The target is a plasmid stabilization system protein from Myxococcota.

Target sequence: MRVRYSLAAEAELADAVDWYASREDGERLVDRFLREVARVESLAGEGPRAWPEVEPGVRRVVLDRFPFSLIYRIAVDELQVLAVAHHSRRPGYWRDRLG

Starting binder: MDEELEKALKKLSTARIFFLFRKAGKKLLERRGIELKPPEGEAFFDMEEVVLRAALRYPEFREIFLEEVERFLAKRKAFAEGRAGRREGQ

This is the structural model for those sequences.
Amino acid sequence: MRVRYSLAAEAELADAVDWYASREDGERLVDRFLREVARVESLAGEGPRAWPEVEPGVRRVVLDRFPFSLIYRIAVDELQVLAVAHHSRRPGYWRDRLG
Amino acid sequence: MDEELEKALKKLSTARIFFLFRKAGKKLLERRGIELKPPEGEAFFDMEEVVLRAALRYPEFREIFLEEVERFLAKRKAFAEGRAGRREGQ
Repeated sequence: MRVRYSLAAEAELADAVDWYASREDGERLVDRFLREVARVESLAGEGPRAWPEVEPGVRRVVLDRFPFSLIYRIAVDELQVLAVAHHSRRPGYWRDRLG
Repeated sequence: MDEELEKALKKLSTARIFFLFRKAGKKLLERRGIELKPPEGEAFFDMEEVVLRAALRYPEFREIFLEEVERFLAKRKAFAEGRAGRREGQ
């Protein structure tokens, strides 16, 4: 199943990468973060219902070793990422992206 | 195909390659004054698809992408060498 991002979720992914890139040994952190995002995207694309719903029709997968989650929903032909959510954000801040 | 580019890409994870591809695409769109947005009528998109369409249309993408790859590899090498030097110099 294809994985597609909202513009807001793409911006959140980019912001996270920029933050890790600014750290000491930042490019290694970025590589690890990007690999984990790709791993989760692949698993979610293969098994979209593998992770629990946090709201009706909206699911959350937690990234390993990083304080981020992918918030997504299942559409007919694609998996739609609503947010790349840092765990410090208020629960459900992405609700207006359900459009 | 540029054999040097192929050798450089083998040193990178797939995720890093796609990230550099996306970064180069964003730079290309910025230089062209083209707004980054989902396809008309859509709220969700695939950044790699957006970048691929731009790369097929605008020839300077190839050079921008090569610059991003080389810049990243240089950063990785310099950091590794600086870290090794600090530990041996103690």

All structures and binding outcomes here are computed predictions, not measurements.

Can you tell whether mutating the binder with Phe44→Arg/Phe79→Tyr improves or worsens predicted binding?

Result: It worsens it greatly, so the starting binder remains the working design. Loop residue Phe44 hydrogen-bonds through its backbone to target Arg4 and nestles against Tyr5, Ser6, Arg73, Gln80 and Leu82, while Phe79 in helix 4 touches target Asp25. The variant cannot be placed reliably. A charge may suit Phe44's site poorly, but neither mutation is tested alone.

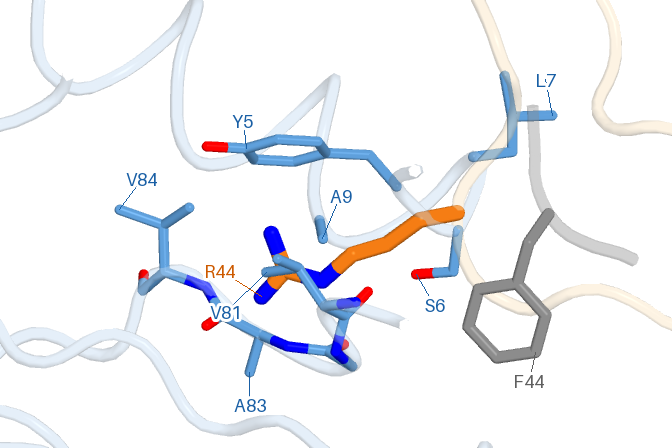
Phe44→Arg overlaid on the earlier pose near target Tyr5, Ser6 and Leu82, with the old side chain gray, the new one orange and target residues blue. Dashes in these pictures mark polar contacts in a single prediction; the description keeps to bonds found in a majority of the models.

In modelled binding, is Phe19→His an improvement or a regression?

Result: Neither; it performs on par and is not kept. Both rings rest against target Val17 and Leu34 from helix 2, suggesting that this patch tolerates a more polar partner.

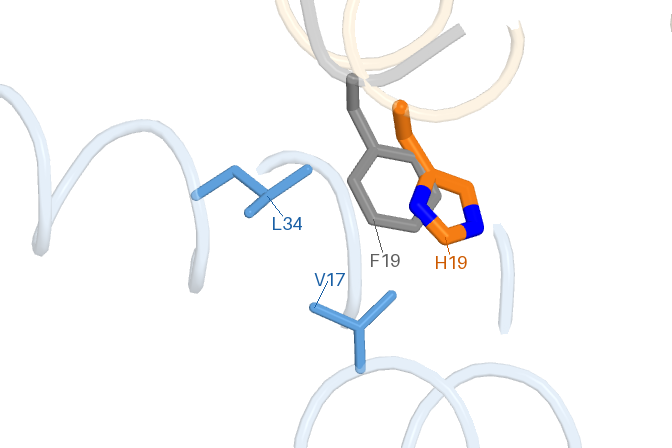
Phe19→His beside target Val17 and Leu34.

Does Phe45→Asn/Glu49→Arg hurt predicted binding?

Result: Yes, severely. Loop residue Phe45 pairs its backbone with that of target Tyr5 and lies against Ser6, Leu7 and Glu10; Glu49 in helix 3 has no consistent target partner. The variant has no dependable pose and is dropped. The lost ring, the reversed charge or both could be responsible.

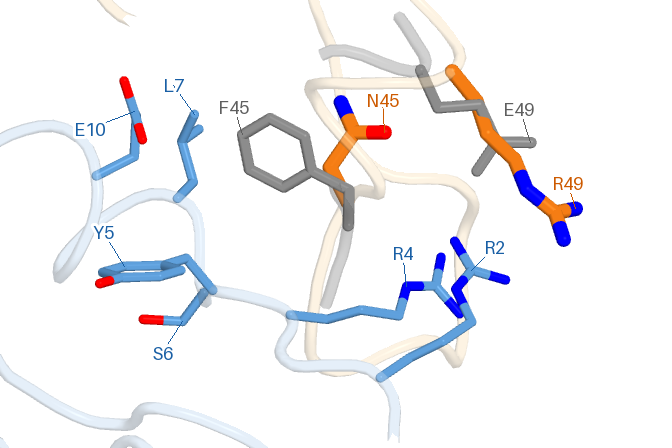
Phe45→Asn/Glu49→Arg overlaid on the earlier pose near target Arg2, Tyr5 and Leu7.

Should you expect Phe19→His/Phe45→Tyr to boost binding?

Result: No, expect a decline. His19 keeps target Val17 but loses Leu34, and Tyr45 keeps its backbone bond but loses target Ser6. The salt bridge to target Glu27 also passes from binder Arg16 to Arg76. The working design stands.

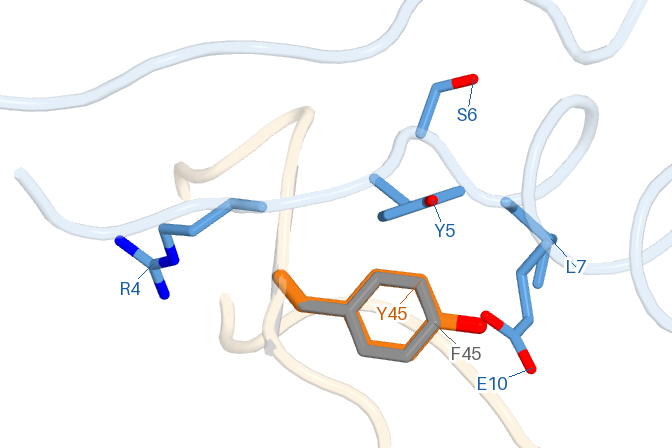
Phe45→Tyr near target Tyr5, Ser6 and Leu7.

Does Phe45→Tyr alone retain, exceed or fall short of the working design's predicted binding?

Result: It retains it, and is not adopted. Tyrosine again loses target Ser6 while preserving the bond to Tyr5 and contact with Leu7 and Glu10. Each mutation of the previous step is neutral alone, so that decline seems to arise from combining them.

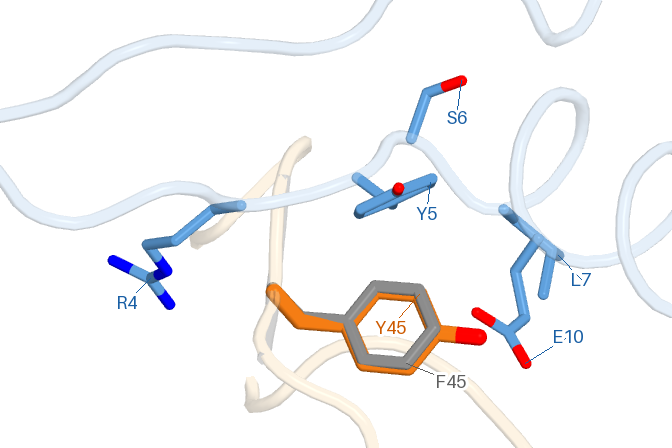
Phe45→Tyr with target Tyr5, Leu7 and Glu10.

Does Phe18→Ile improve or worsen computed binding?

Result: It improves it, and joins the working design. Neither side chain at this helix 2 position steadily touches the target, although binder Leu36 now meets target Leu7. That contact also appears with the neutral Phe19→His, so the contacts leave the gain unexplained.

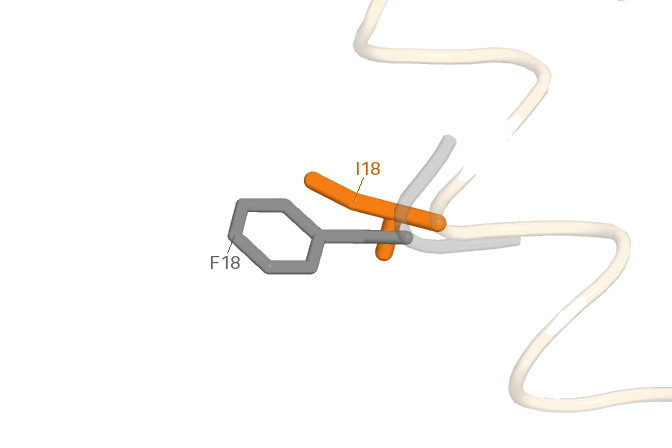
Phe18→Ile, with no target residue near enough to draw.

Is Met47→Arg a predicted improvement or a regression?

Result: A large regression, so methionine stays. Met47 in helix 3 lies against target Glu10. Arginine might seem a natural partner for glutamate, yet no reliable complex emerges. Perhaps the site needs methionine's uncharged packing.

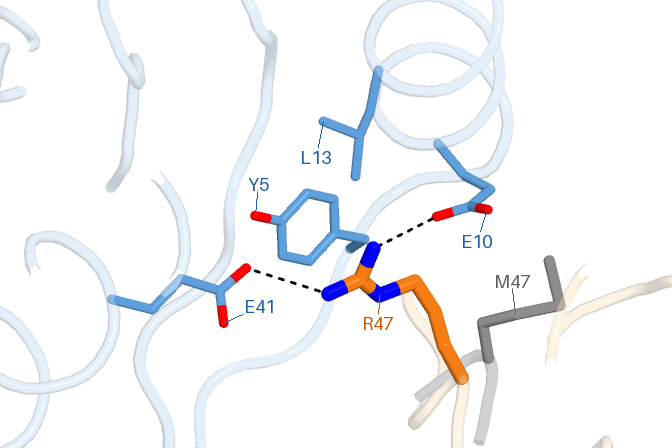
Met47→Arg among target Tyr5, Glu10, Leu13 and Glu41.

Does Glu42→Tyr/Phe45→Tyr hurt modelled binding?

Result: Yes, badly, and the pair is discarded. Loop residue Glu42 forms a salt bridge with target Arg4, and Phe45 bonds to target Tyr5; after mutation, the binder's placement is uncertain. Since Tyr45 alone is tolerated in the starting binder, losing Glu42's charge is the likelier cause.

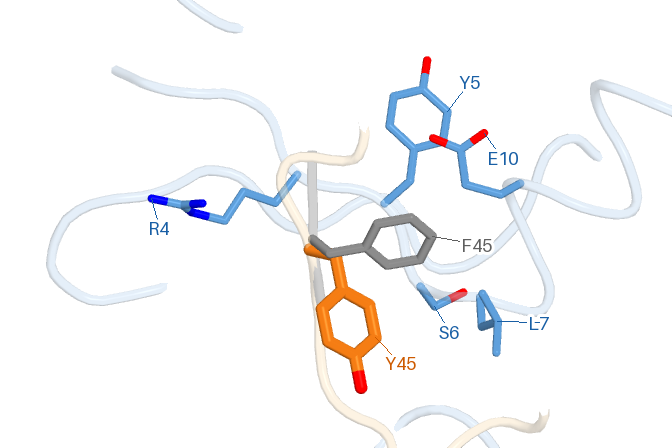
Phe45→Tyr beside target Arg4, Tyr5 and Leu7.

Would you expect Phe19→His/Phe21→Lys to boost binding?

Result: Yes, a large boost is predicted, and both mutations are carried forward. Phe21 in helix 2 has no steady target contact, whereas Lys21 forms a salt bridge with target Glu10. His19 holds target Leu34 but releases Val17.

The binder also shifts: Ser13 reaches target Ala38 and Thr14 meets target Val3 and Tyr5, while Arg16 lets go of target Glu27 and Arg22 of target Glu10. His19 is neutral in the starting binder, which points toward the new charge pair, though Lys21 is never tested alone.

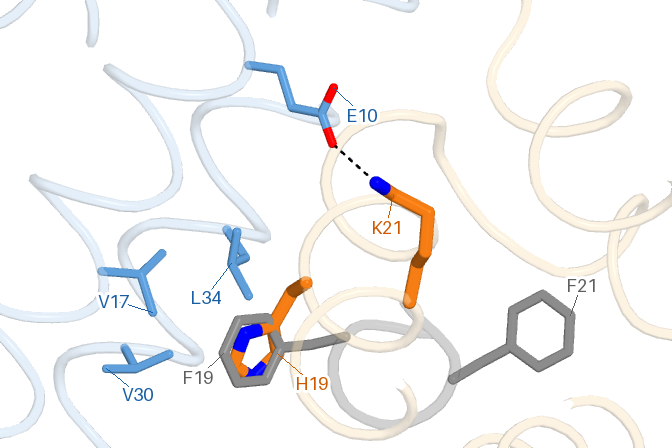
Phe19→His/Phe21→Lys with target Glu10, Val17, Val30 and Leu34.

Does Thr14→Ile retain, exceed or fall short of the working design's computed binding?

Result: It retains it. In helix 2, isoleucine covers target Val3 and Tyr5 just as threonine does, suggesting that either branched side chain fits and the hydroxyl is dispensable. Thr14 stays.

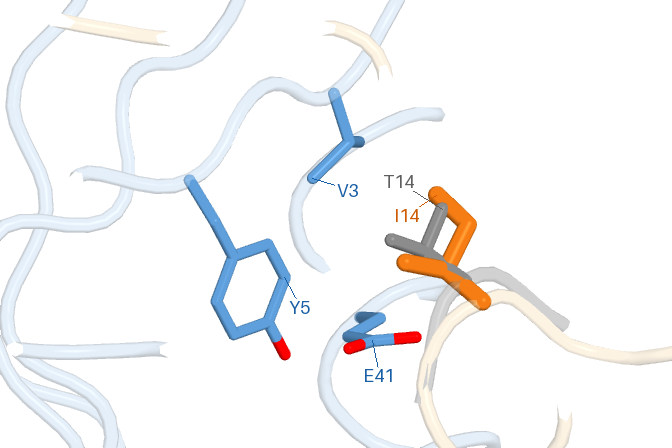
Thr14→Ile near target Val3, Tyr5 and Glu41.

Can you tell whether His19→Arg improves or worsens predicted binding?

Result: Neither; it looks neutral, and histidine remains. Arginine keeps target Leu34, adds Val17 and Val30, and forms a salt bridge with Glu27, while binder Ser13 loses target Ala38. Extra contacts need not make a better design.

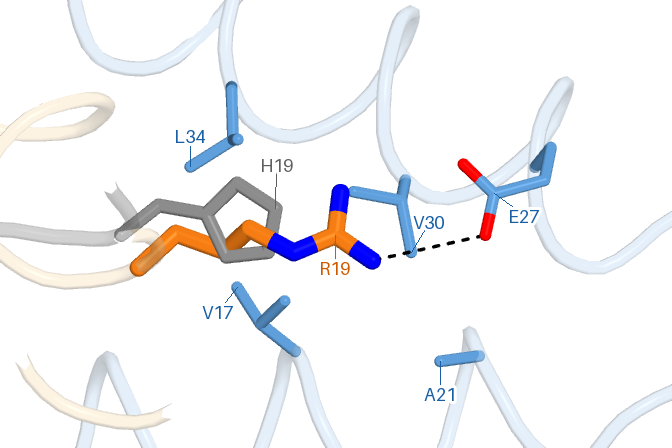
His19→Arg among target Val17, Glu27, Val30 and Leu34.

In modelled binding, is Arg16→Lys an improvement or a regression?

Result: Neither; it performs on par and is set aside. This helix 2 position keeps target Leu34 but loses its salt bridge to Asp31. New contacts may compensate: binder Ala15, Arg22 and Phe72 reach target Leu13, Asp15 and Leu34, respectively.

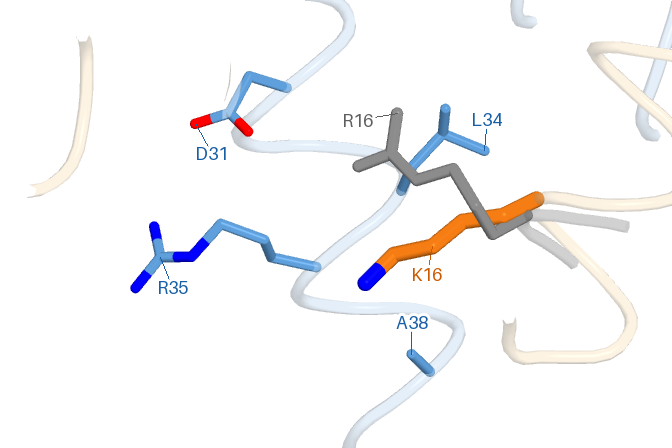
Arg16→Lys near target Asp31, Leu34, Arg35 and Ala38.

Does Arg16→Ala hurt predicted binding?

Result: No, it helps, and enters the working design. Alanine gives up the bridge to target Asp31 and only grazes Leu34. The contacts gained elsewhere match those seen with lysine, so they cannot alone explain the benefit. Removing a long, positive side chain near target Arg35 may ease crowding or repulsion.

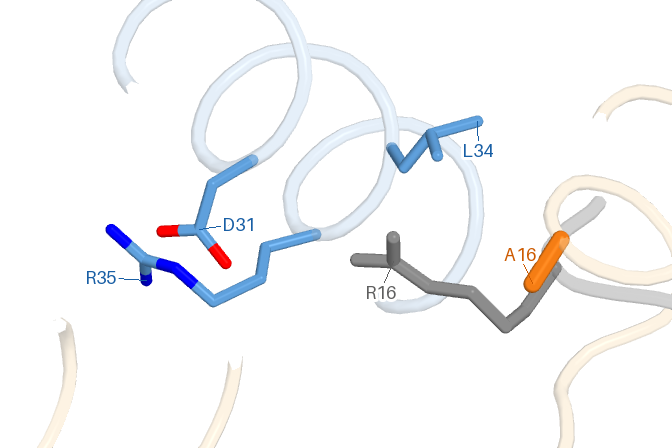
Arg16→Ala beside target Asp31, Leu34 and Arg35.

Should you expect Ala15→Gly/Lys75→Arg to boost binding?

Result: No, expect no change. In helix 2, Ala15 sits against target Leu13 and Val37, whereas glycine merely brushes Leu13 and Leu34. In helix 4, Arg75 preserves lysine's positive charge and its salt bridge to target Glu27. Neither mutation is kept.

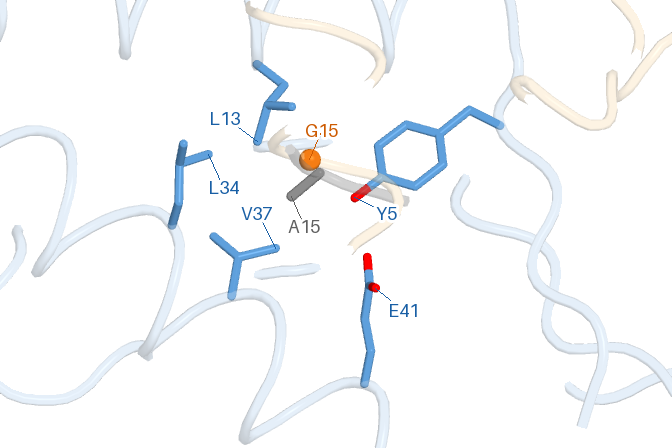
Ala15→Gly near target Leu13, Leu34 and Val37.

Does Phe79→Arg match, exceed or fall short of the working design's predicted binding?

Result: It matches it, and phenylalanine stays. Phe79 now lies across target Glu27, Arg28 and Asp31, which arginine scarcely reaches. Binder Arg76 replaces Arg83 in bridging to target Asp31, suggesting that helix 4 can adjust its contacts.

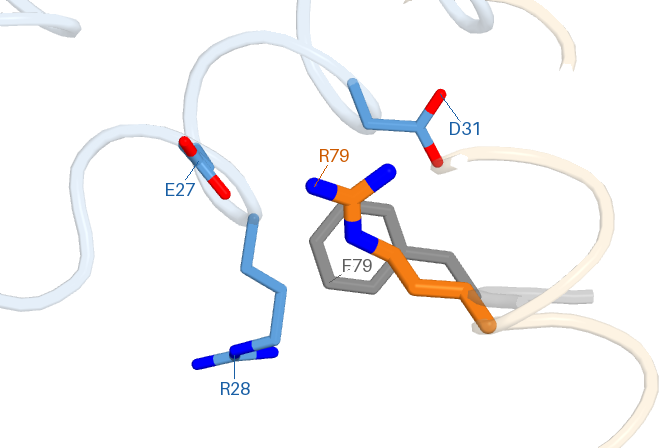
Phe79→Arg with target Glu27, Arg28 and Asp31.

Does Phe72→Glu improve or worsen computed binding?

Result: Neither; it looks neutral and is not adopted. Phe72 in helix 4 leans on target Leu34, and glutamate all but loses that contact, so this hydrophobic pairing probably contributes little.

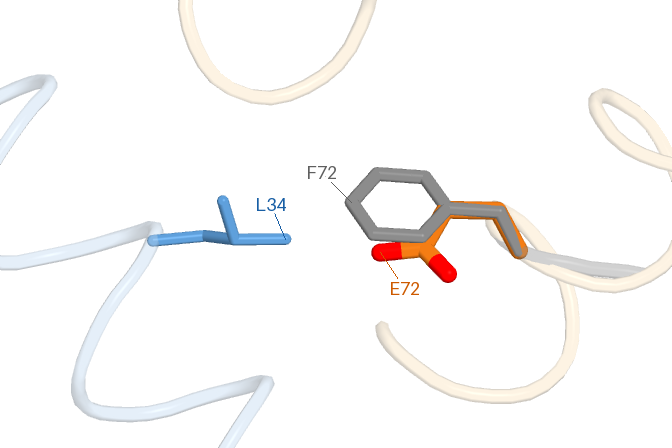
Phe72→Glu beside target Leu34.

Is Ile18→Met a predicted improvement or a regression?

Result: Neither; it performs on par, and isoleucine stays. In the shifted pose, Ile18 touches target Tyr5, Glu10, Leu13 and Ala14. Methionine, also hydrophobic, keeps all but Ala14. Neighbors in helix 2 lose some packing while binder Arg76 gains a bridge to target Asp31, changes that may cancel.

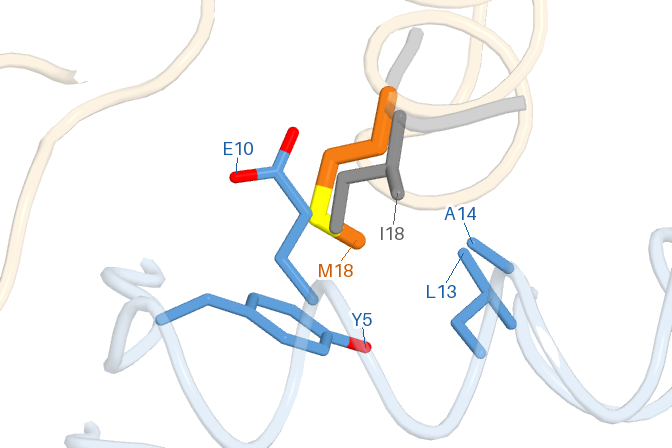
Ile18→Met among target Tyr5, Glu10, Leu13 and Ala14.

The best design overall carries Arg16→Ala/Phe18→Ile/Phe19→His/Phe21→Lys. It is predicted to bind far better than the starting binder, with a confidently modelled interface.

Final binder: MDEELEKALKKLSTAAIIHLKRKAGKKLLERRGIELKPPEGEAFFDMEEVVLRAALRYPEFREIFLEEVERFLAKRKAFAEGRAGRREGQ

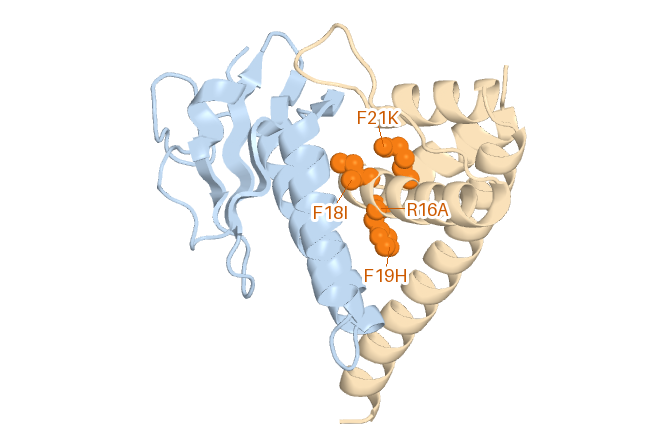
The final complex, with the target pale blue, the binder pale orange and side chains that differ from the start as orange spheres.

Against this target, the predictions favor a binder loop that hydrogen-bonds to the strand at target Arg4 and Tyr5. That loop carries aromatic side chains at 44 and 45 and an acid at 42 facing target Arg4, with methionine just beyond at 47. Avoid arginine at 47, and be wary of removing the loop's rings or acid, although that evidence comes from paired mutations.

Along binder helix 2, the predictions favor a small residue at 16 over a long, positive one, an aliphatic side chain at 18, and lysine at 21 facing target Glu10, together with histidine or arginine at 19 against target Leu34. Binder Arg22 and Lys26 meet the acidic patch of target Asp15 and Asp18, though no step tests them. Binder positions 14, 15, 72, 75 and 79 appear more forgiving, accepting the mutations tried with little predicted change.